# Review of nanobody mutants against a cyanobacterial DNA uptake protein

Target, a DNA uptake protein from Cyanobacteriota: MLSWLQIQTIRNRLLNDPYYRLQSLEEIAVAVSLGIQIDVNQATVDDWLRLPGLSIHQARSLVQLSHAGVQFYCIEDIAAALSVPVQRLAPLTPILKFCYYDAETSPLIRLNPNTATVEDLIQIPTMDLALAQAVVENRQMAGAYRNLVDFQKRLSLPGQIISQLMHYLSF

Starting binder, a nanobody (VHH) of 117 residues: EVQLVESGGGLVQPGRSLTLSCAASGSITEYDLMGWYRQAPGKQRELVAAILANIGDRADSVKGRFTISRDNAKNSIYLQMNSLRPEDTALYYCARPKRMPDGLDYWGQGTQVTVSS

The predicted pose of the binder on its target:
């Protein structure tokens, strides 16, 4: 619970320090009241590290995906990219801005590539039979995919392809 | 672009209660910091209560007699005033303080509350 004085103190910190790291949900609400948002598709590592509960490894993973051409459509895409439950990230939703630069948005039921069959995977519009077979073969040979970055690297997928697939996958 | 319209003021006896309403239009959301202010004759305008989203202080004035609330479906902010005293006599304003230092404050026209025998 915040008093008016505490709210004004947080506002002053945010206006005077562009790198201030938000430490609570209350500070997020104050930041949002100032019009501060993080564009998830242009965010730097420093931008992500302003958010409570994100590690530098998580921030680097998100930026790496963006540099590879991935566009995040919704909070579920961030959760998939980090291999965390969406509930852990849901409190961050108010400060996240999902600006699309050539966005393709048609969310369907998400599949887990660690348990999905080839028949399940070919239901994904951008998944051909060869790639679906490679997904299953790779997990049989090298073990479960840890997250979207691991999936991309192990299958050597171009950013264009992963940006289309990510909306249909959960880990 | 933003309009704030207060209502619910009037003449009341000491010890009674009154509810003020503020209807907000335009681009105001639950993530805007909103406040009730009052100005008595010959005095400076003072903050009475503030509210921000479902997080932070949606609380009363420091005296514990006033409670601020928000109804997001109606885009409205309320001030419940209990145990009114003659000192509470003032013009009451609903406001959204500026978001940024170079931005604009938005104020309603005010609603008069008079507490008198």
């Amino acid at each position: 619970m915040l008093s008016w004085l505490q709210i004004q103190t947080i506002r002053n910190r945010l206006l005077n320090d562009p790198y201030y790291r938000l430490q609570s949900l209350e500070e997020i609400a104050v930041a949002v009241s100032l019009g501060i948002q993080i564009d998830v598709n242009q965010a730097t590592v420093d931008d992500w590290l302003r958010l409570p509960g994100l590690s530098i490894h998580q921030a680097r993973s998100l930026v790496q995906l963006s540099h590879a051409g991935v566009q995040f459509y919704c909070i579920e895409d961030i959760a998939a990219a980090l291999s965390v439950p969406v509930q852990r990230l849901a409190p961050l939703t108010p400060i996240l801005k999902f600006c699309y630069y050539d966005a393709e948005t048609s969310p369907l039921i998400r599949l887990n590539p660690n348990t999905a069959t080839v028949e399940d995977l070919i239901q994904i519009p951008t998944m051909d039979l060869a790639l679906a077979q490679a997904v299953v073969e790779n997990r049989q040979m090298a073990g479960a995919y840890r997250n979207l970055v691991d999936f991309q690297k192990r299958l050597s997928l171009p950013g264009q392809i992963i940006s289309q697939l990510m909306h249909y996958l959960s880990f | 672009e933003v309009q704030l319209v207060e209502s619910g003021g009037g003449l009341v006896q000491p010890g009674r209660s009154l509810t003020l309403s503020c209807a907000a239009s335009g681009s105001i959301t639950e993530y805007d910091l909103m406040g009730w202010y009052r100005q008595a004759p010959g005095k400076q305008r003072e903050l009475v209560a503030a509210i921000l989203a479902n997080i932070g202080d949606r609380a009363d004035s420091v005296k514990g007699r006033f409670t601020i609330s928000r109804d997001n479906a109606k885009n409205s902010i309320y001030l419940q005033m209990n145990s009114l005293r003659p000192e509470d006599t003032a013009l009451y304003y609903c406001a959204r303080p500026k978001r940024m230092p170079d931005g604009l404050d938005y104020w309603g026209q005010g609603t008069q509350v008079t507490v008198s025998s």

The site was mostly helical and lay largely near the target's N-terminus. Binder Leu33 in CDR1 rested against target Trp4, Ile7 and Arg11, while binder Tyr31 met target Val32 and Pro94. CDR2 covered target Ser3, Trp4, Glu26, Ala29 and Val30, and CDR3 reached target Arg11, Leu15 and Leu34. The binder's framework also touched target Trp4 through Leu47.

Structures and binding outcomes were all computed rather than measured, and reflect how a structure prediction model rated each interface. Residues are numbered sequentially along each chain, without an antibody scheme. Each mutant was made from the running best and compared with it.

## CDR3 near target Arg11 and Gly35

P97A gave a large predicted gain and became the running best. Binder Pro97 had made no consistent contact with the target, and alanine only grazed target Arg11, so direct contact explained little. Removing the proline ring may have let the base of CDR3 settle more favorably.

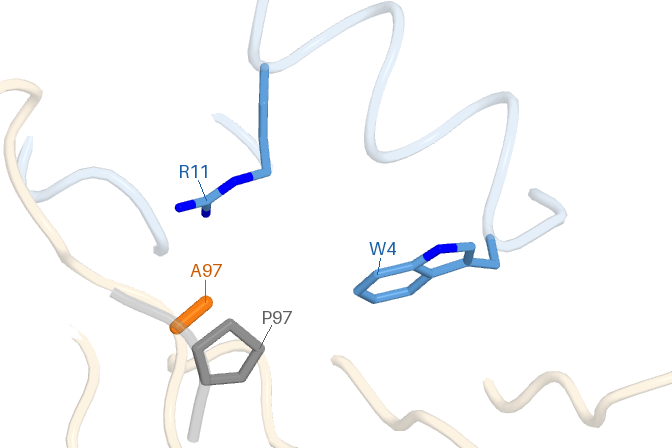
P97A, with the old side chain in gray, the new one in orange, and target Trp4 and Arg11 in blue. Each close-up shows one of several predicted models, with close polar atoms joined by dashes; the text follows the consensus of the predictions, so the two can differ.

R99S was predicted to impair binding and was not kept. Binder Arg99 had shared a backbone hydrogen bond with target Gly35, whereas serine merely brushed target Arg11. A new hydrogen bond from the backbone of binder Met100 to that arginine did not compensate. Since the lost bond involved only main-chain atoms, the long side chain may have helped to position the loop.

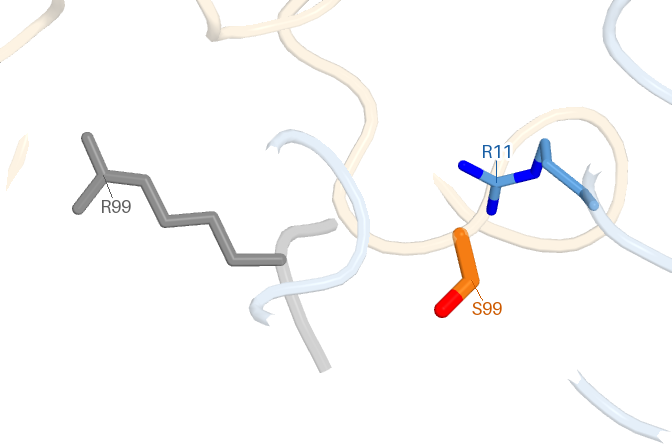
R99S beside target Arg11, with the old binder laid onto the new pose.

## CDR2 and its neighbors along the target's N-terminal helices

L52F brought a predicted loss. Phenylalanine kept the leucine's contacts with target Ala29 and Val30 and added target Ser33. However, binder Asp57 lost its hydrogen bond to the backbone of target Trp4, and binder Pro101 came away from target Leu15. The bulkier ring probably fitted at the expense of other parts of the interface, and leucine stayed.

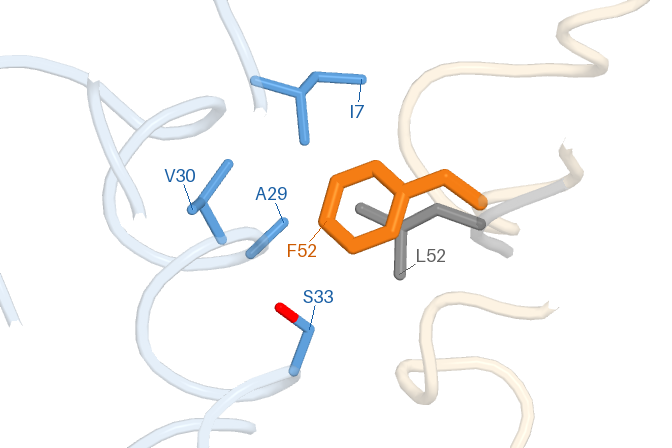
L52F with target Ile7, Ala29, Val30 and Ser33, the old binder superimposed on the new pose.

Together, D57G and P101R were predicted to diminish binding sharply, and no reliable pose emerged. In the running best, binder Asp57 lay against target Ser3 and Trp4 and bonded to the latter's backbone, while binder Pro101 met target Leu15. Glycine removed a bonding side chain and arginine put a charge at a nonpolar contact, so either could have been responsible.

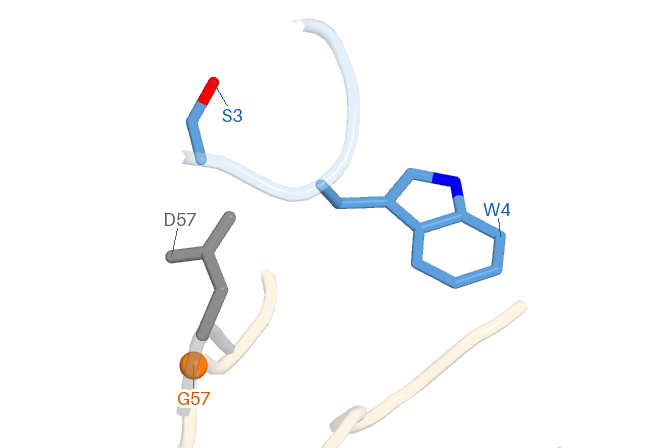
D57G near target Ser3 and Trp4, with the mutant laid onto the earlier pose.

I55L left predicted binding essentially unchanged, and isoleucine was retained. Binder Ile55 had touched target Leu2 and Glu26, while leucine reached only Glu26. The position appeared to tolerate either branching pattern.

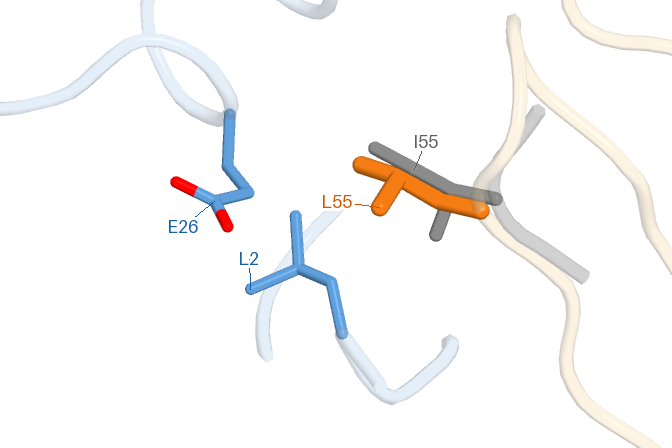
I55L with target Leu2 and Glu26, the old binder overlaid on the new pose.

For D57I, the result was a predicted loss. Isoleucine lay against target Trp4 and Ile7 but gave up the aspartate's contact with target Ser3 and its hydrogen bond to the Trp4 backbone. A hydrocarbon side chain cannot satisfy a backbone amide, which may be why nonpolar contact was a poor substitute.

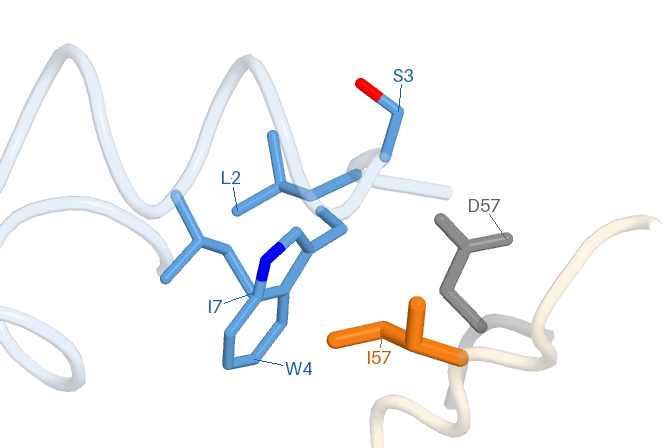
D57I beside target Leu2, Ser3, Trp4 and Ile7.

## CDR1 and CDR2 around target Trp4 and Ala29

Pairing L33E with D57G produced a large predicted loss. The mutant could not be placed on the target with confidence. Binder Leu33 had nestled among target Trp4, Ile7 and Arg11, and although glutamate might pair with the arginine, its charge would suit the other two poorly. The hydrogen-bonding side chain of binder Asp57 was removed too, so the effects could not be separated.

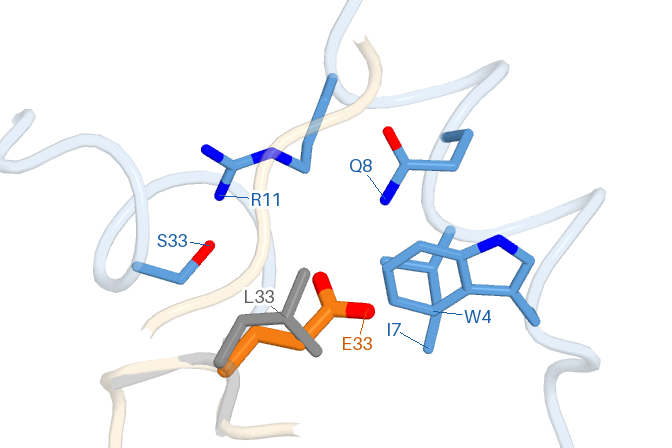
L33E laid onto the earlier pose, with target Trp4, Ile7, Gln8, Arg11 and Ser33.

Y31S was predicted to diminish binding. Binder Tyr31 had covered target Ala29, Val32 and Pro94 and formed a main-chain hydrogen bond with target Ser33, but serine only skimmed Ala29, Val32 and Ser33. The pose shifted, bringing binder Arg58 against target Met1 and costing binder Asp57 its contact with target Ser3 and its bond to target Trp4. The broad aromatic ring seemed to help seat the whole nanobody.

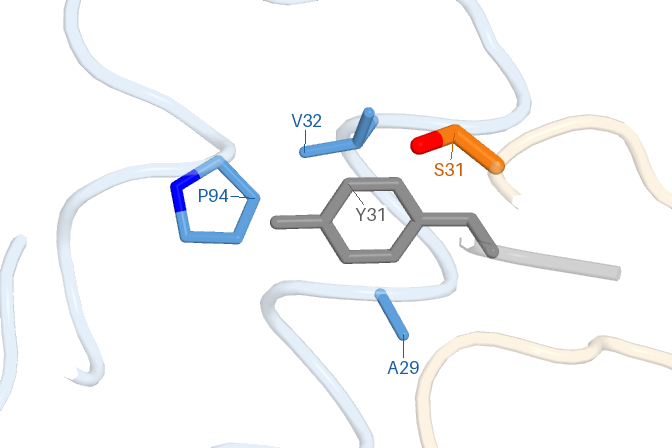
Y31S with target Ala29, Val32 and Pro94.

A large predicted loss followed L33Q with L52S, which yielded no dependable pose. Binder Leu33 had faced target Trp4, Ile7 and Arg11, and binder Leu52 had faced target Ala29 and Val30. Making both polar probably stripped much of the interface's hydrophobic center, though the share of each change was unknown.

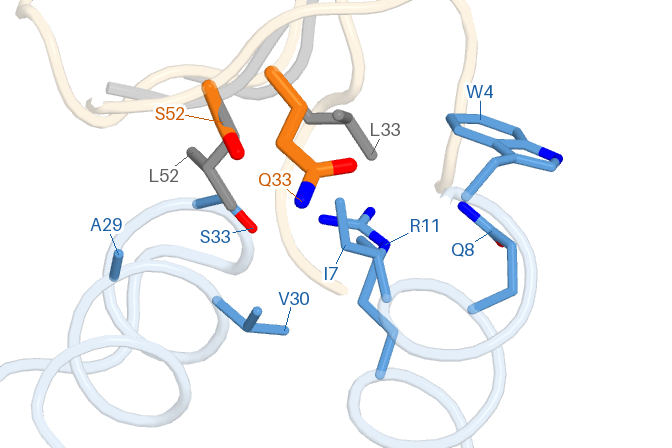
L33Q and L52S laid onto the earlier pose, with target Trp4, Ile7, Gln8, Arg11, Ala29, Val30 and Ser33.

## CDR2 and CDR3 at the target's backbone

The combination of D57V and R99F was predicted to impair binding severely, and its placement was uncertain. Valine could not reproduce the bond from binder Asp57 to target Trp4, and phenylalanine may have disturbed the loop where binder Arg99 had bonded to target Gly35. Neither change was tested alone.

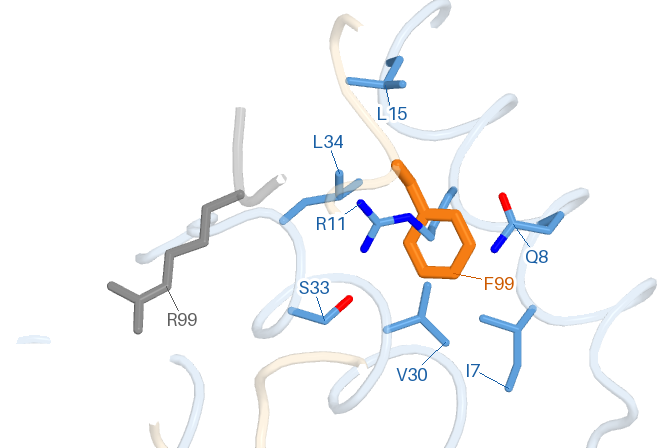
R99F laid onto the earlier pose, with target Ile7, Gln8, Arg11, Leu15, Val30, Ser33 and Leu34.

D57G with R99N also gave a large predicted loss, leaving no trustworthy pose to inspect. The same two binder residues that had bonded to the backbone of target Trp4 and Gly35 were replaced. Glycine and a polar amide failed to stand in for them, as the hydrophobic pair had.

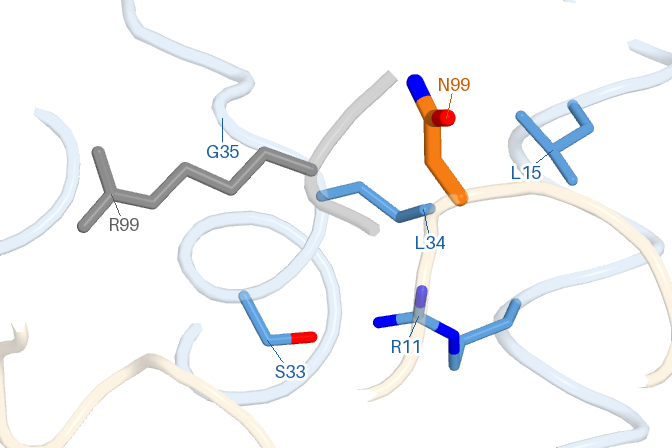
R99N laid onto the earlier pose, with target Arg11, Leu15, Ser33, Leu34 and Gly35.

R99P was predicted to diminish binding, so the running best still carried only P97A. Proline rested on target Leu34, but the backbone bond to target Gly35 disappeared, as did the contact between binder Pro101 and target Leu15. Proline lacks an amide hydrogen and restricts the backbone, and either property could have contributed.

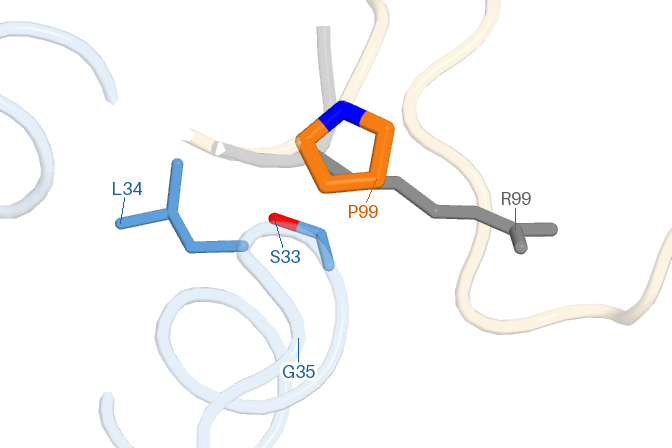
R99P beside target Ser33, Leu34 and Gly35.

## The flank of CDR2

R58Y was predicted to improve binding and joined P97A in the running best. Neither arginine nor tyrosine at this binder position held a steady contact with the target, so the contacts did not explain the gain.

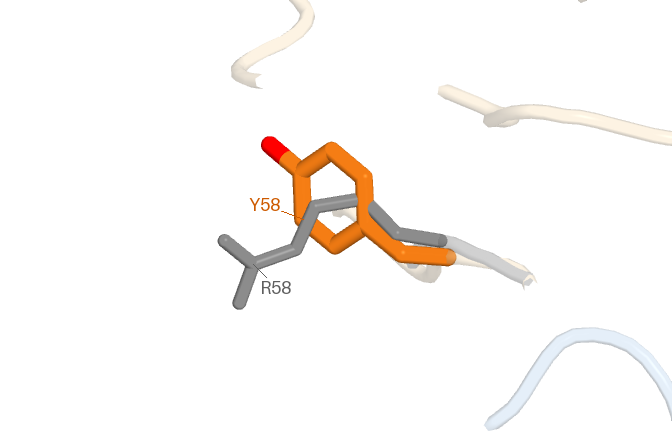
R58Y, with no target residue close enough to be drawn.

## CDR3 between target Arg11 and Leu34

A97D caused a large predicted loss and was dropped. Where binder Ala97 had scarcely reached target Arg11, aspartate formed both a salt bridge and a backbone hydrogen bond with it. These favorable-looking contacts did not account for the result. One possibility is that taking a carboxylate out of water at the loop's base cost more than the pairing returned.

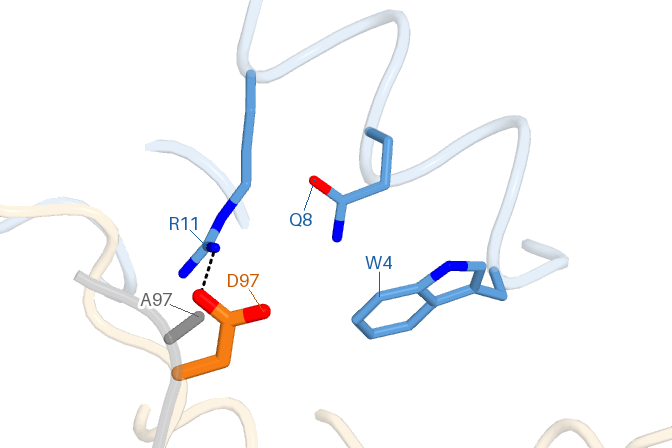
A97D with target Trp4, Gln8 and Arg11.

On its own, R99N was predicted to impair binding greatly. In this running best, binder Arg99 lay against target Leu34, and asparagine did the same, so the contacts offered no explanation. Arginine stayed, having now outperformed serine, proline and asparagine in single changes.

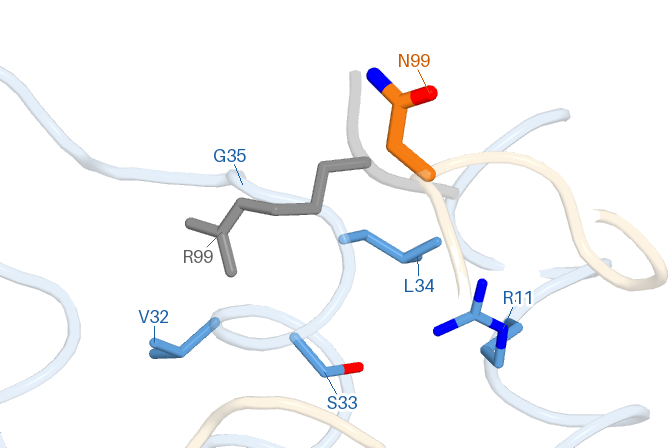
R99N with target Arg11, Val32, Ser33, Leu34 and Gly35.

## CDR1 and CDR2 at the target's N-terminus

L33F and G56I together were predicted to boost binding, and both were carried forward. Binder Phe33 kept the leucine's contacts with target Trp4, Ile7 and Arg11 and added target Gln8. Binder Gly56 had lightly touched target Met1, whereas isoleucine had no consistent partner. Elsewhere, binder Tyr37 in the framework gained a hydrogen bond to target Trp4, binder Leu52 reached target Ile7, and binder Arg99 settled against target Gly35. The aromatic ring may have covered this helix face more fully, but neither change was isolated, so the credit belonged to the pair.

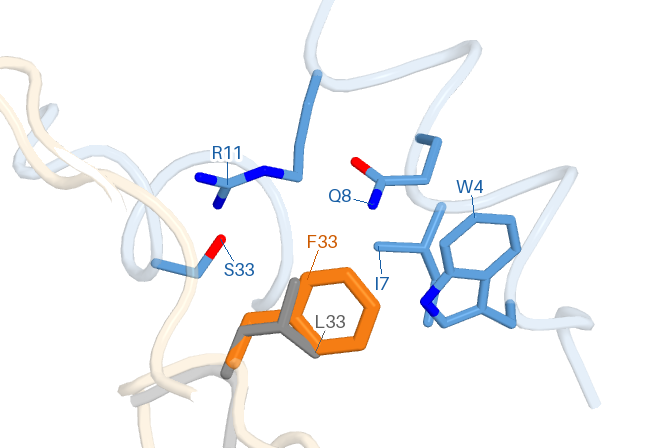
L33F among target Trp4, Ile7, Gln8, Arg11 and Ser33.

## The interface as a whole

The best design overall combined L33F, G56I, R58Y and P97A, with a confidently modelled interface and a large predicted gain over the start.

Final sequence: EVQLVESGGGLVQPGRSLTLSCAASGSITEYDFMGWYRQAPGKQRELVAAILANIIDYADSVKGRFTISRDNAKNSIYLQMNSLRPEDTALYYCARAKRMPDGLDYWGQGTQVTVSS

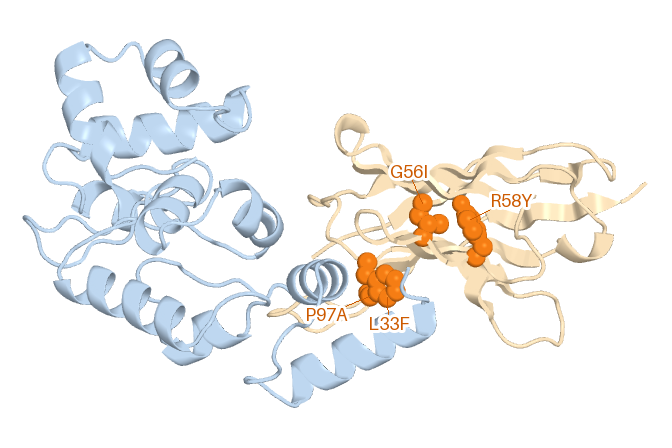
The whole final complex, with the target in pale blue, the binder in pale orange, and side chains that differ from the start as orange spheres.

The predictions favored a binder that covered the target's helices with nonpolar side chains. That meant tyrosine at position 31 over target Val32 and Pro94, a hydrophobic residue at 33 against target Trp4 and Ile7, and leucine at 52 on target Ala29 and Val30. Around this center they favored binder Asp57 for its bond to the target backbone, arginine at 99 near target Leu34 and Gly35, and a small, neutral alanine at 97. Binder position 55 accepted isoleucine or leucine, Tyr58 helped without an evident contact, and Phe33 was supported only alongside Ile56.

The predictions disfavored shrinking binder Tyr31 to serine, enlarging Leu52 to phenylalanine, replacing Asp57 or Arg99, and placing proline or aspartate at 97, even though aspartate made a salt bridge. Polar residues at binder positions 33 and 52 also looked worth avoiding, although that evidence came only from double mutants.